Student: The target is a nuclear transport factor 2 family protein from an unclassified Massilia, with this sequence: MPNHVPAEIADAEARLHEAMLASDLTVLDELIDHGLIFTNHLGQVFGKHDDLDTHRSGLLRLARMDPSEMRVVVDGDCAIVSVRVAVAGQFGRSPFSADLRYSRVWRRAPDGAWRLVAAHASEIRAPAP

The starting design is a 79-residue minibinder: NKEEEIEFEVEVDGEVYEVEVIIIDDEDAEDKDELEVHMYVGGDVEEFYIPKETLNSFLKFIPFYAELYIQSILKKKAQ

Predicted structure:
């Protein structure tokens, strides 16, 4: 039946998406662990500094992030999230849209805050006819 | 002005495109914290600015930007 999503994980995911949409570097810096390993849908690997710089450059302008199909597994201070996100925006003057599946790992720090420690994006493609 | 040139290839829809990126540090510019960037693909150019502090990360994600730019050019030609 429907996977239960703990409120604090749902809140962390929502805060992350809202910060990305706003290019809110302060909130992104708060939510992203210093050791982040992010793998994008092209197989490139980025760290926290790279992720913040993508927003800081002013080139990435996200207009829409629509999550669905969220599943969460919590084990102690670790939460593993699978979420489908329909994304639209611009990179420079180039519009783009994508239907992505993210695997994200959140870790609860000793201060109680959840921080993103890993993310991996895959592109969801329509089946070939 | 100081200029750096970067060349690389990207593959889009089975075709290989040569991309040339010129990064310009205009020492006389009012905003000395930014770099001027020109990205060339054939006869098309995309011009923009980035903060100097983002240069190293920009070099990592520019193949993705080039791919998106080429896709936008191809859509215009296909209409």
């Amino acid at each position: 039946m429907p996977n239960h999503v703990p409120a604090e994980i749902a809140d962390a995911e929502a805060r992350l998406h809202e910060a990305m949409l706003a290019s809110d570097l302060t909130v992104l810096d708060e939510l992203i662990d210093h050791g982040l390993i992010f793998t994008n849908h092209l197989g490139q690997v980025f760290g926290k500094h790279d992720d913040l710089d993508t927003h800081r450059s002013g080139l990435l302008r996200l207009a829409r992030m629509d999550p669905s199909e969220m599943r969460v597994v919590v084990d102690g201070d670790c939460a593993i999230v699978s979420v489908r996100v329909a994304v639209a925006g611009q990179f420079g003057r180039s519009p783009f849209s994508a239907d992505l599946r993210y695997s994200r790992v959140w870790r609860r720090a000793p201060d109680g805050a959840w921080r993103l420690v890993a993310a991996h994006a895959s592109e969801i493609r329509a089946p070939a006819p | 002005n100081k200029e750096e040139e970067i060349e690389f290839e990207v593959e889009v829809d089975g075709e290989v495109y040569e991309v040339e990126v010129i990064i310009i540090d205009d020492e006389d510019a009012e905003d000395k914290d930014e770099l001027e960037v020109h990205m060339y693909v054939g006869g098309d150019v995309e011009e923009f600015y980035i903060p100097k502090e983002t240069l190293n990360s920009f070099l990592k994600f520019i193949p993705f930007y080039a791919e998106l730019y080429i896709q936008s050019i191809l859509k215009k030609k296909a209409q």

How does it sit on the target?

Tutor: All structures and binding changes here are computed predictions, with no measurement to confirm them. The binder lays its first helix and fourth strand against the target. Its Phe48, Ile50, Phe58 and Tyr65 gather around target Leu59, while its Phe61, Phe64, Tyr65 and Leu68 meet target Phe91. Binder Thr54, Ser57 and Lys60 face a polar target helix carrying Asp50 and Asp53.

Student: The first round changes binder Glu46 to Met and Glu53 to Arg. Glu46, on the fourth strand, forms a salt bridge and a backbone hydrogen bond with target Arg93, and Glu53, on the helix, pairs with target Arg56. Is this favourable or unfavourable for binding?

Tutor: Favourable, by prediction, so this becomes the parent sequence, on which further mutations are built. Both salt bridges go. Met46 rests against target Phe91, which gains binder Met39, Phe48 and Tyr69 as neighbours and loses Phe64. Arg53 lies against target Arg56 despite their like charges. This round alone cannot credit either mutation.

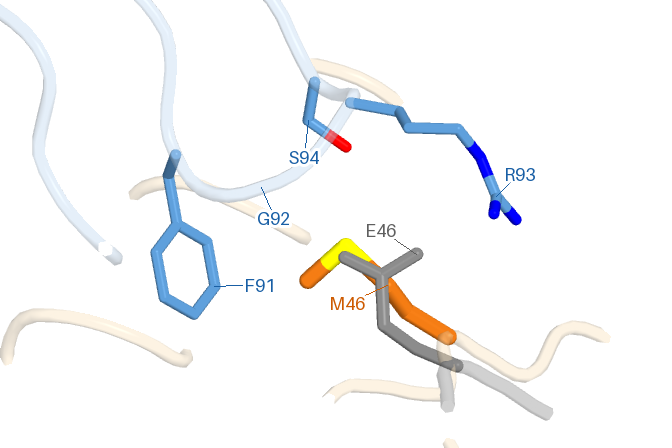
Binder Glu46 to Met, with the old side chain gray, the new one orange, and target Phe91, Gly92, Arg93 and Ser94 blue. Throughout, dashed lines are the polar contacts of just the one model drawn; the text counts only contacts that most of the models share.

Student: Binder Leu55, on the helix, has no lasting contact with the target. Is Leu55 to His likely to strengthen binding?

Tutor: No, it is predicted to be neutral. Histidine makes no lasting contact either, which probably explains why. Leu55 stays.

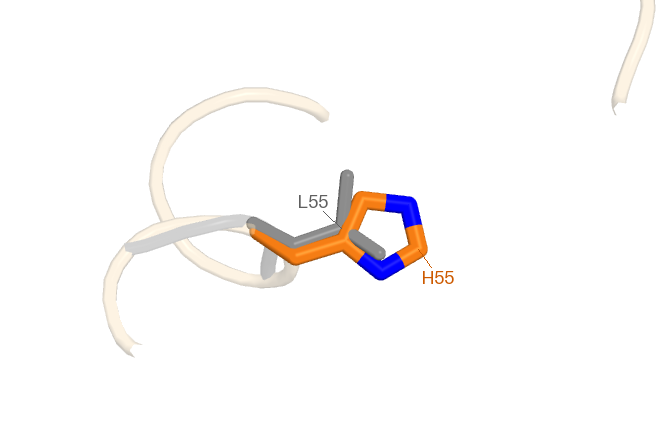
Binder Leu55 to His, with no target residue near enough to draw.

Student: Suppose I revert binder Met46 to Glu, giving up the methionine against target Phe91. What happens to binding?

Tutor: Predicted binding stays put, and the parent sequence keeps Met46. Glutamate also touches target Phe91, and hydrogen bonds to Ser94 and the Arg93 backbone. This suggests that binder Arg53 supplies the earlier gain, though its contacts do not explain how.

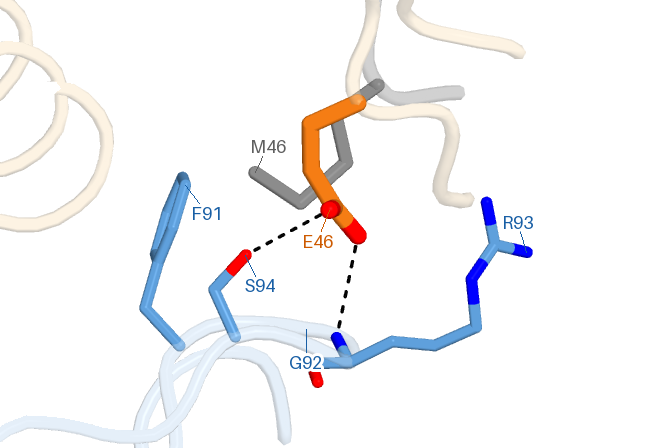
Binder Met46 to Glu, beside target Phe91, Gly92, Arg93 and Ser94.

Student: Binder Ser72, late in the helix, only grazes target Ser94 and Pro95. Should I worry about Ser72 to Gln?

Tutor: No, it seems to leave modelled binding alone. Glutamine reaches target Phe91 and hydrogen bonds to the Ser94 backbone, and binder Phe64 gains target Leu60. However, binder Met39 and Phe48 leave target Phe91, and binder Leu68 leaves target Phe96. The gains and losses may cancel, and the mutation is not kept.

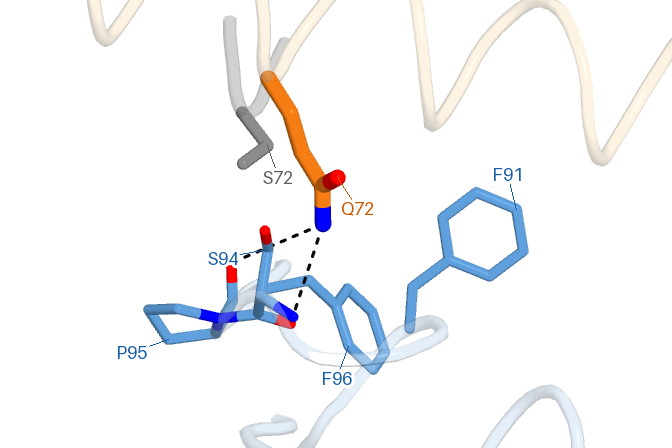
Binder Ser72 to Gln, beside target Phe91, Ser94, Pro95 and Phe96.

Student: Next door, binder Gln71 just brushes target Glu123. Does the Gln71 to Tyr variant bind less or more avidly than the parent sequence?

Tutor: Less avidly, the prediction says, so Gln71 stays. Tyrosine makes the same marginal contact, leaving no clear explanation at the interface.

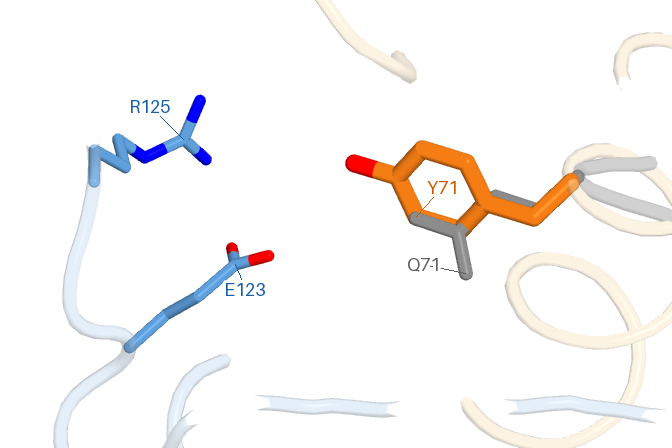
Binder Gln71 to Tyr, with target Glu123 and Arg125.

Student: Binder Lys60 lies against target Phe46, forms a salt bridge with Asp50, and hydrogen bonds through its own backbone to Gln44. Is Lys60 to Thr affinity-enhancing, affinity-reducing or affinity-neutral?

Tutor: Affinity-reducing, as computed, so Lys60 stays. Threonine keeps target Gln44 and Phe46 but loses Asp50. A short, uncharged side chain cannot replace the salt bridge, which likely outweighs a new contact between binder Glu67 and target His41.

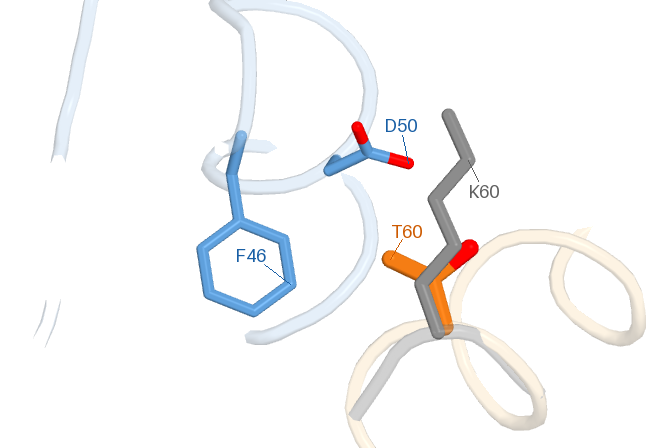
Binder Lys60 to Thr, with target Phe46 and Asp50.

Student: This round combines Phe61 to His and Glu67 to Trp on the binder helix. Phe61 touches target Phe46, Asp50 and Thr54, while Glu67 hydrogen bonds to target His41 and sits near the like-charged Glu123. Favourable or unfavourable?

Tutor: Neither; the pair looks neutral in the prediction and is not carried forward. His61 keeps target Phe46 and Asp50 and hydrogen bonds to target Thr54. Trp67 trades its predecessor's hydrogen bond and charge repulsion for packing against target His41, Leu42, Ala98 and Glu123. Binder Ser72 and Lys75 also gain hydrogen bonds. One mutation could be offsetting the other, or both could matter little.

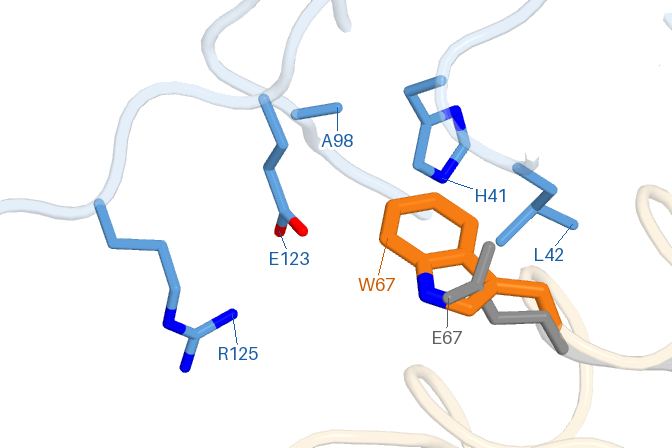
Binder Glu67 to Trp, with target His41, Leu42, Ala98, Glu123 and Arg125.

Student: Binder Phe58 leans on target Leu59, and binder Glu67 still bonds to target His41. Are Phe58 to Trp and Glu67 to Asp together likely to strengthen binding?

Tutor: No, they are predicted to weaken it greatly, and both are dropped. Trp58 still meets target Leu59, and Asp67 keeps the bond to target His41 while touching Leu42. Elsewhere, binder Phe48, Thr54 and Tyr65 lose target Phe91, Ser57 and Leu59, respectively. The larger ring may disturb the surrounding packing, but its effect cannot be separated from that of the shorter acid.

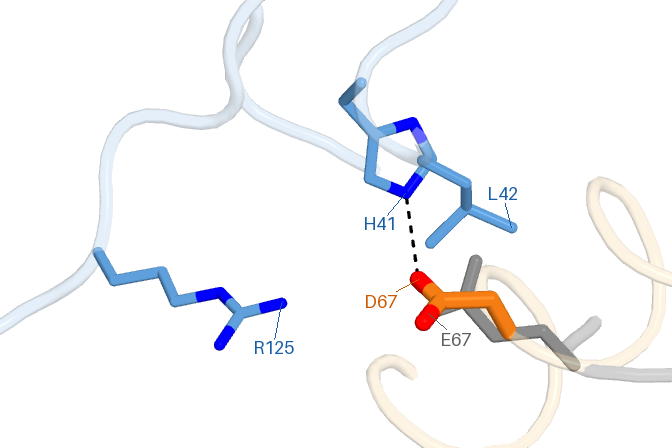
Binder Glu67 to Asp, with target His41, Leu42 and Arg125.

Student: Back to binder Lys60, with its contacts to target Phe46 and Asp50. What happens if I introduce Lys60 to Asp?

Tutor: Predicted binding decreases sharply, so Lys60 remains. The backbone bond to target Gln44 survives, but the Phe46 packing goes, and a negative charge now faces target Asp50. Threonine removes an attraction, whereas aspartate turns it into repulsion, which plausibly accounts for the larger loss.

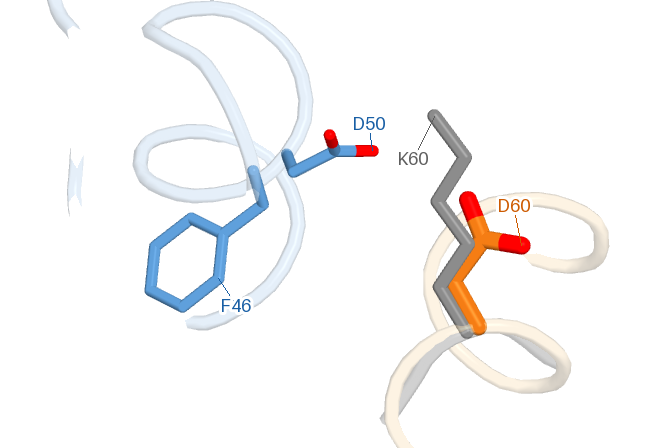
Binder Lys60 to Asp, with target Phe46 and Asp50.

Student: Binder Ser72 still only skims target Ser94 and Pro95. Should I worry about Ser72 to Asp?

Tutor: No, it is expected to enhance binding, and it joins the parent sequence. Aspartate sits against target Ser94 and hydrogen bonds to it, while binder Phe64 gains target Leu60. Glutamine makes similar gains but sacrifices packing on target Phe91 and Phe96. The shorter aspartate seems to add a bond without that cost.

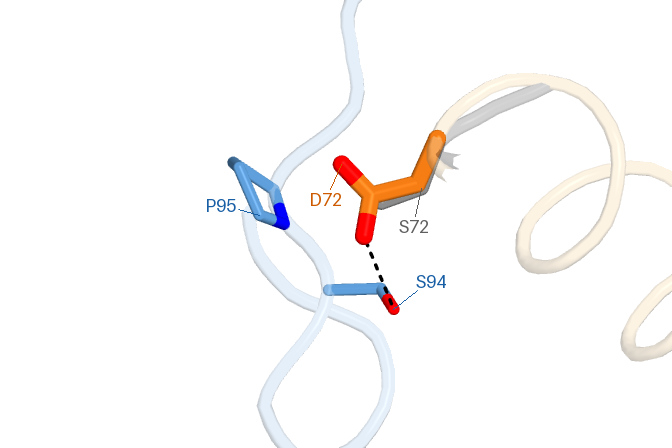
Binder Ser72 to Asp, with target Ser94 and Pro95.

Student: Now take binder Thr54 to Val with Phe64 to Ala. Thr54 nestles against target Asp53, Arg56 and Ser57, and Phe64 against target His41 and Leu60. Does this variant bind less or more avidly?

Tutor: Less avidly, as modelled, so neither is kept. Valine retains threonine's neighbours, but alanine scarcely reaches the target around His41. Binder Phe61 loses target Asp50 and binder Pro63 loses target Gln44, though binder Tyr65 gains target Leu60. Removing the ring may cost packing, but either mutation could be responsible.

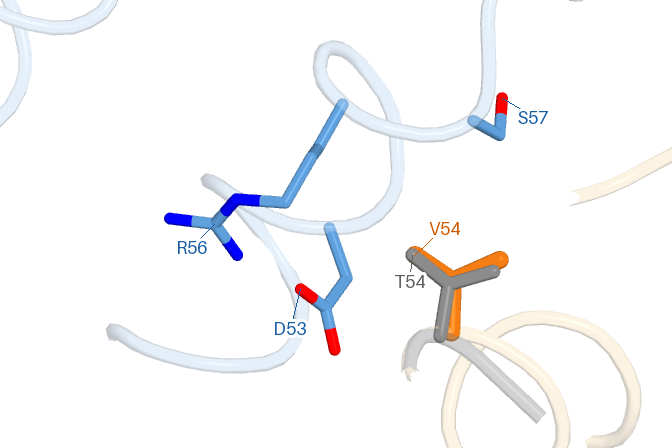
Binder Thr54 to Val, with target Asp53, Arg56 and Ser57.

Student: How would you categorise binder Thr54 to Val with Phe61 to Met? The threonine has those same neighbours, and Phe61 touches target Phe46, Asp50 and Thr54.

Tutor: Affinity-reducing, by prediction, so the parent sequence stands. Val54 keeps its neighbours, Met61 meets target Thr54 and Phe91, and the binder shifts position. Its Met39, Met46 and Phe48 come off target Phe91, with Met46 moving to target Arg93 and Phe64 reaching target Leu42 and Phe91. Losing that strand packing may be the cost.

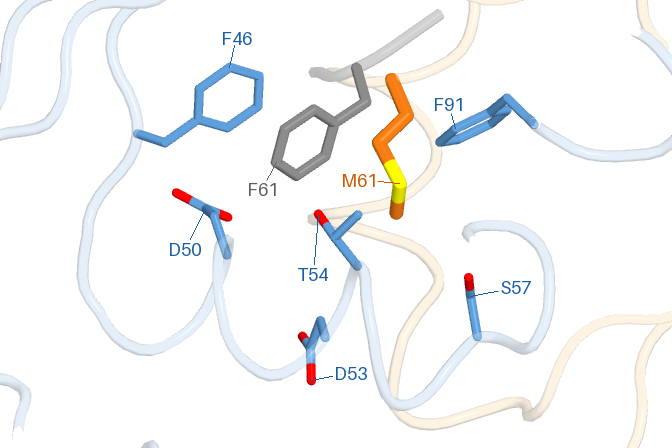
Binder Phe61 to Met, with target Phe46, Asp50, Asp53, Thr54, Ser57 and Phe91.

Student: And binder Thr54 to Val alone, at that spot against target Asp53, Arg56 and Ser57: favourable or unfavourable?

Tutor: Unfavourable in the prediction, so Thr54 stays. The local contacts persist, yet the binder again shifts, and its Met39, Met46 and Phe48 again leave target Phe91, while its Phe61 gains target Leu59 and Phe91. Valine alone is therefore enough to unsettle the arrangement. It has a methyl in place of threonine's hydroxyl, which may suit this polar patch less well.

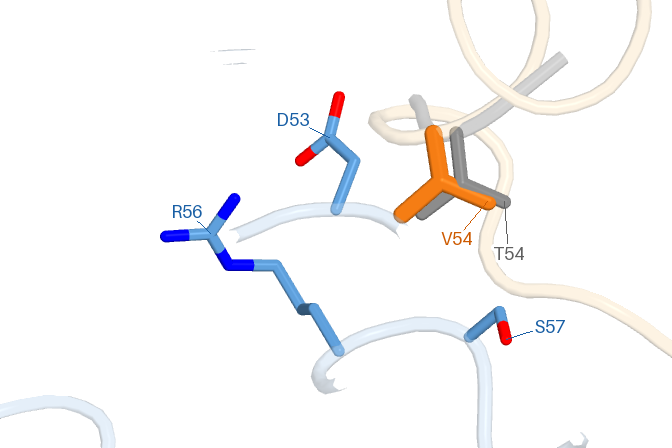
Binder Thr54 to Val, beside target Asp53, Arg56 and Ser57.

Student: Is binder Phe61 to Met alone likely to strengthen binding? It removes the ring touching target Phe46, Asp50 and Thr54.

Tutor: Yes, that is the prediction, and Met61 enters the parent sequence. Of those partners it keeps only Phe46, while binder Tyr65 gains target Leu60. A flexible hydrophobic chain may let neighbouring residues settle better. The loss in the paired round thus probably comes from Val54.

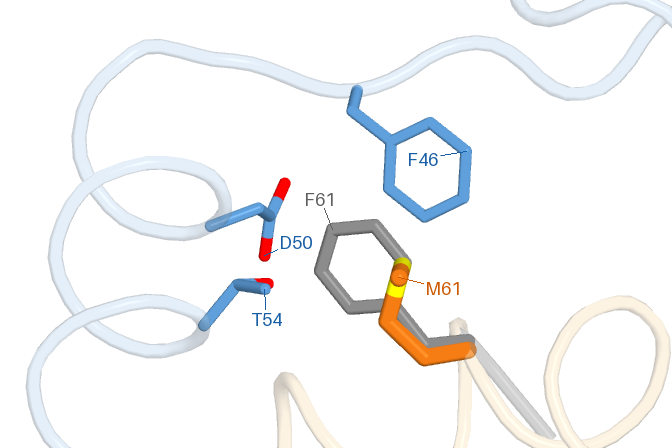
Binder Phe61 to Met, with target Phe46, Asp50 and Thr54.

Student: Suppose I introduce binder Thr54 to Arg, where threonine meets target Asp53, Arg56 and Ser57. What happens to binding?

Tutor: Computed binding decreases, and Thr54 is retained. Arginine forms a salt bridge with target Asp53 but brings positive charge beside target Arg56. Both it and binder Pro51 lose target Ser57, and binder Arg53 loses target Arg56. Taken with valine, this suggests the site prefers something both small and polar.

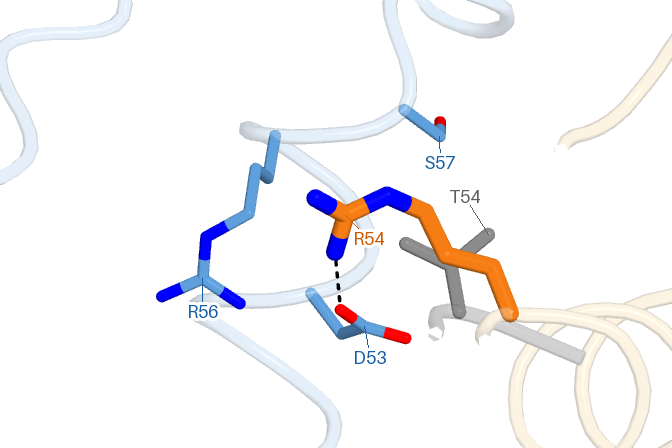
Binder Thr54 to Arg, with target Asp53, Arg56 and Ser57.

Student: Binder Arg53 lies along target Arg56. Should I worry about Arg53 to Lys?

Tutor: No, predicted binding is about the same, and Arg53 stays. Lysine keeps both the contact and the like charge, so either long, basic side chain appears acceptable.

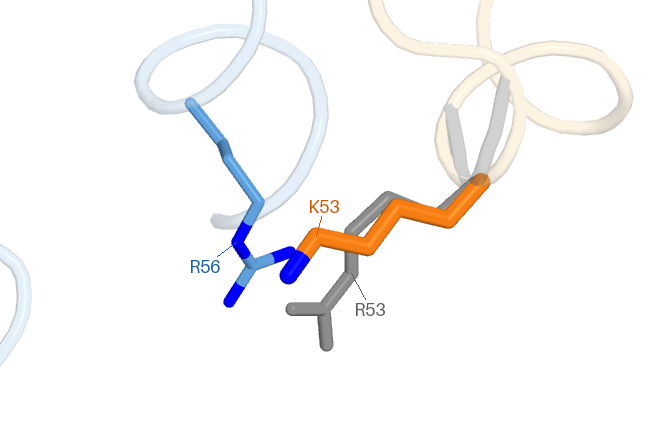
Binder Arg53 to Lys, with target Arg56.

Student: Which design comes out best overall?

Tutor: The one carrying Glu46 to Met, Glu53 to Arg, Phe61 to Met and Ser72 to Asp. It is predicted to bind far better than the start, with a confidently modelled interface. Its sequence is: NKEEEIEFEVEVDGEVYEVEVIIIDDEDAEDKDELEVHMYVGGDVMEFYIPKRTLNSFLKMIPFYAELYIQDILKKKAQ

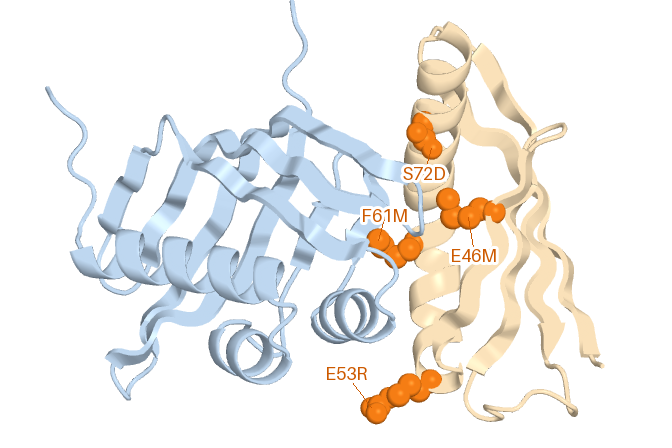
The final complex, with the target pale blue, the binder pale orange, and side chains that differ from the start as orange spheres.

Student: So what does this target want from a binder?

Tutor: The predictions favour hydrophobic cover over target Leu59 and Phe91. Binder Phe48 and Tyr65 touch both, Ile50 and Phe58 add to the first, and Met39, Met46, Leu68 and Tyr69 surround the second, although glutamate also serves at position 46. Against target Phe46, they favour methionine over phenylalanine at binder position 61.

Along the binder helix, they favour Lys60 pairing with target Asp50, a small polar Thr54, and a short Asp72 bonding to target Ser94. Binder Ser57 hydrogen bonds to target Asp50 and Asp53, though no round varies it, and binder position 53 takes arginine or lysine.

In the binder, they disfavour removing or especially reversing the charge at 60, valine or arginine at 54, tyrosine at 71, and Trp58 combined with Asp67. Above all, they favour new contacts that preserve the strands' packing on target Phe91, since no variant that loses it comes out ahead.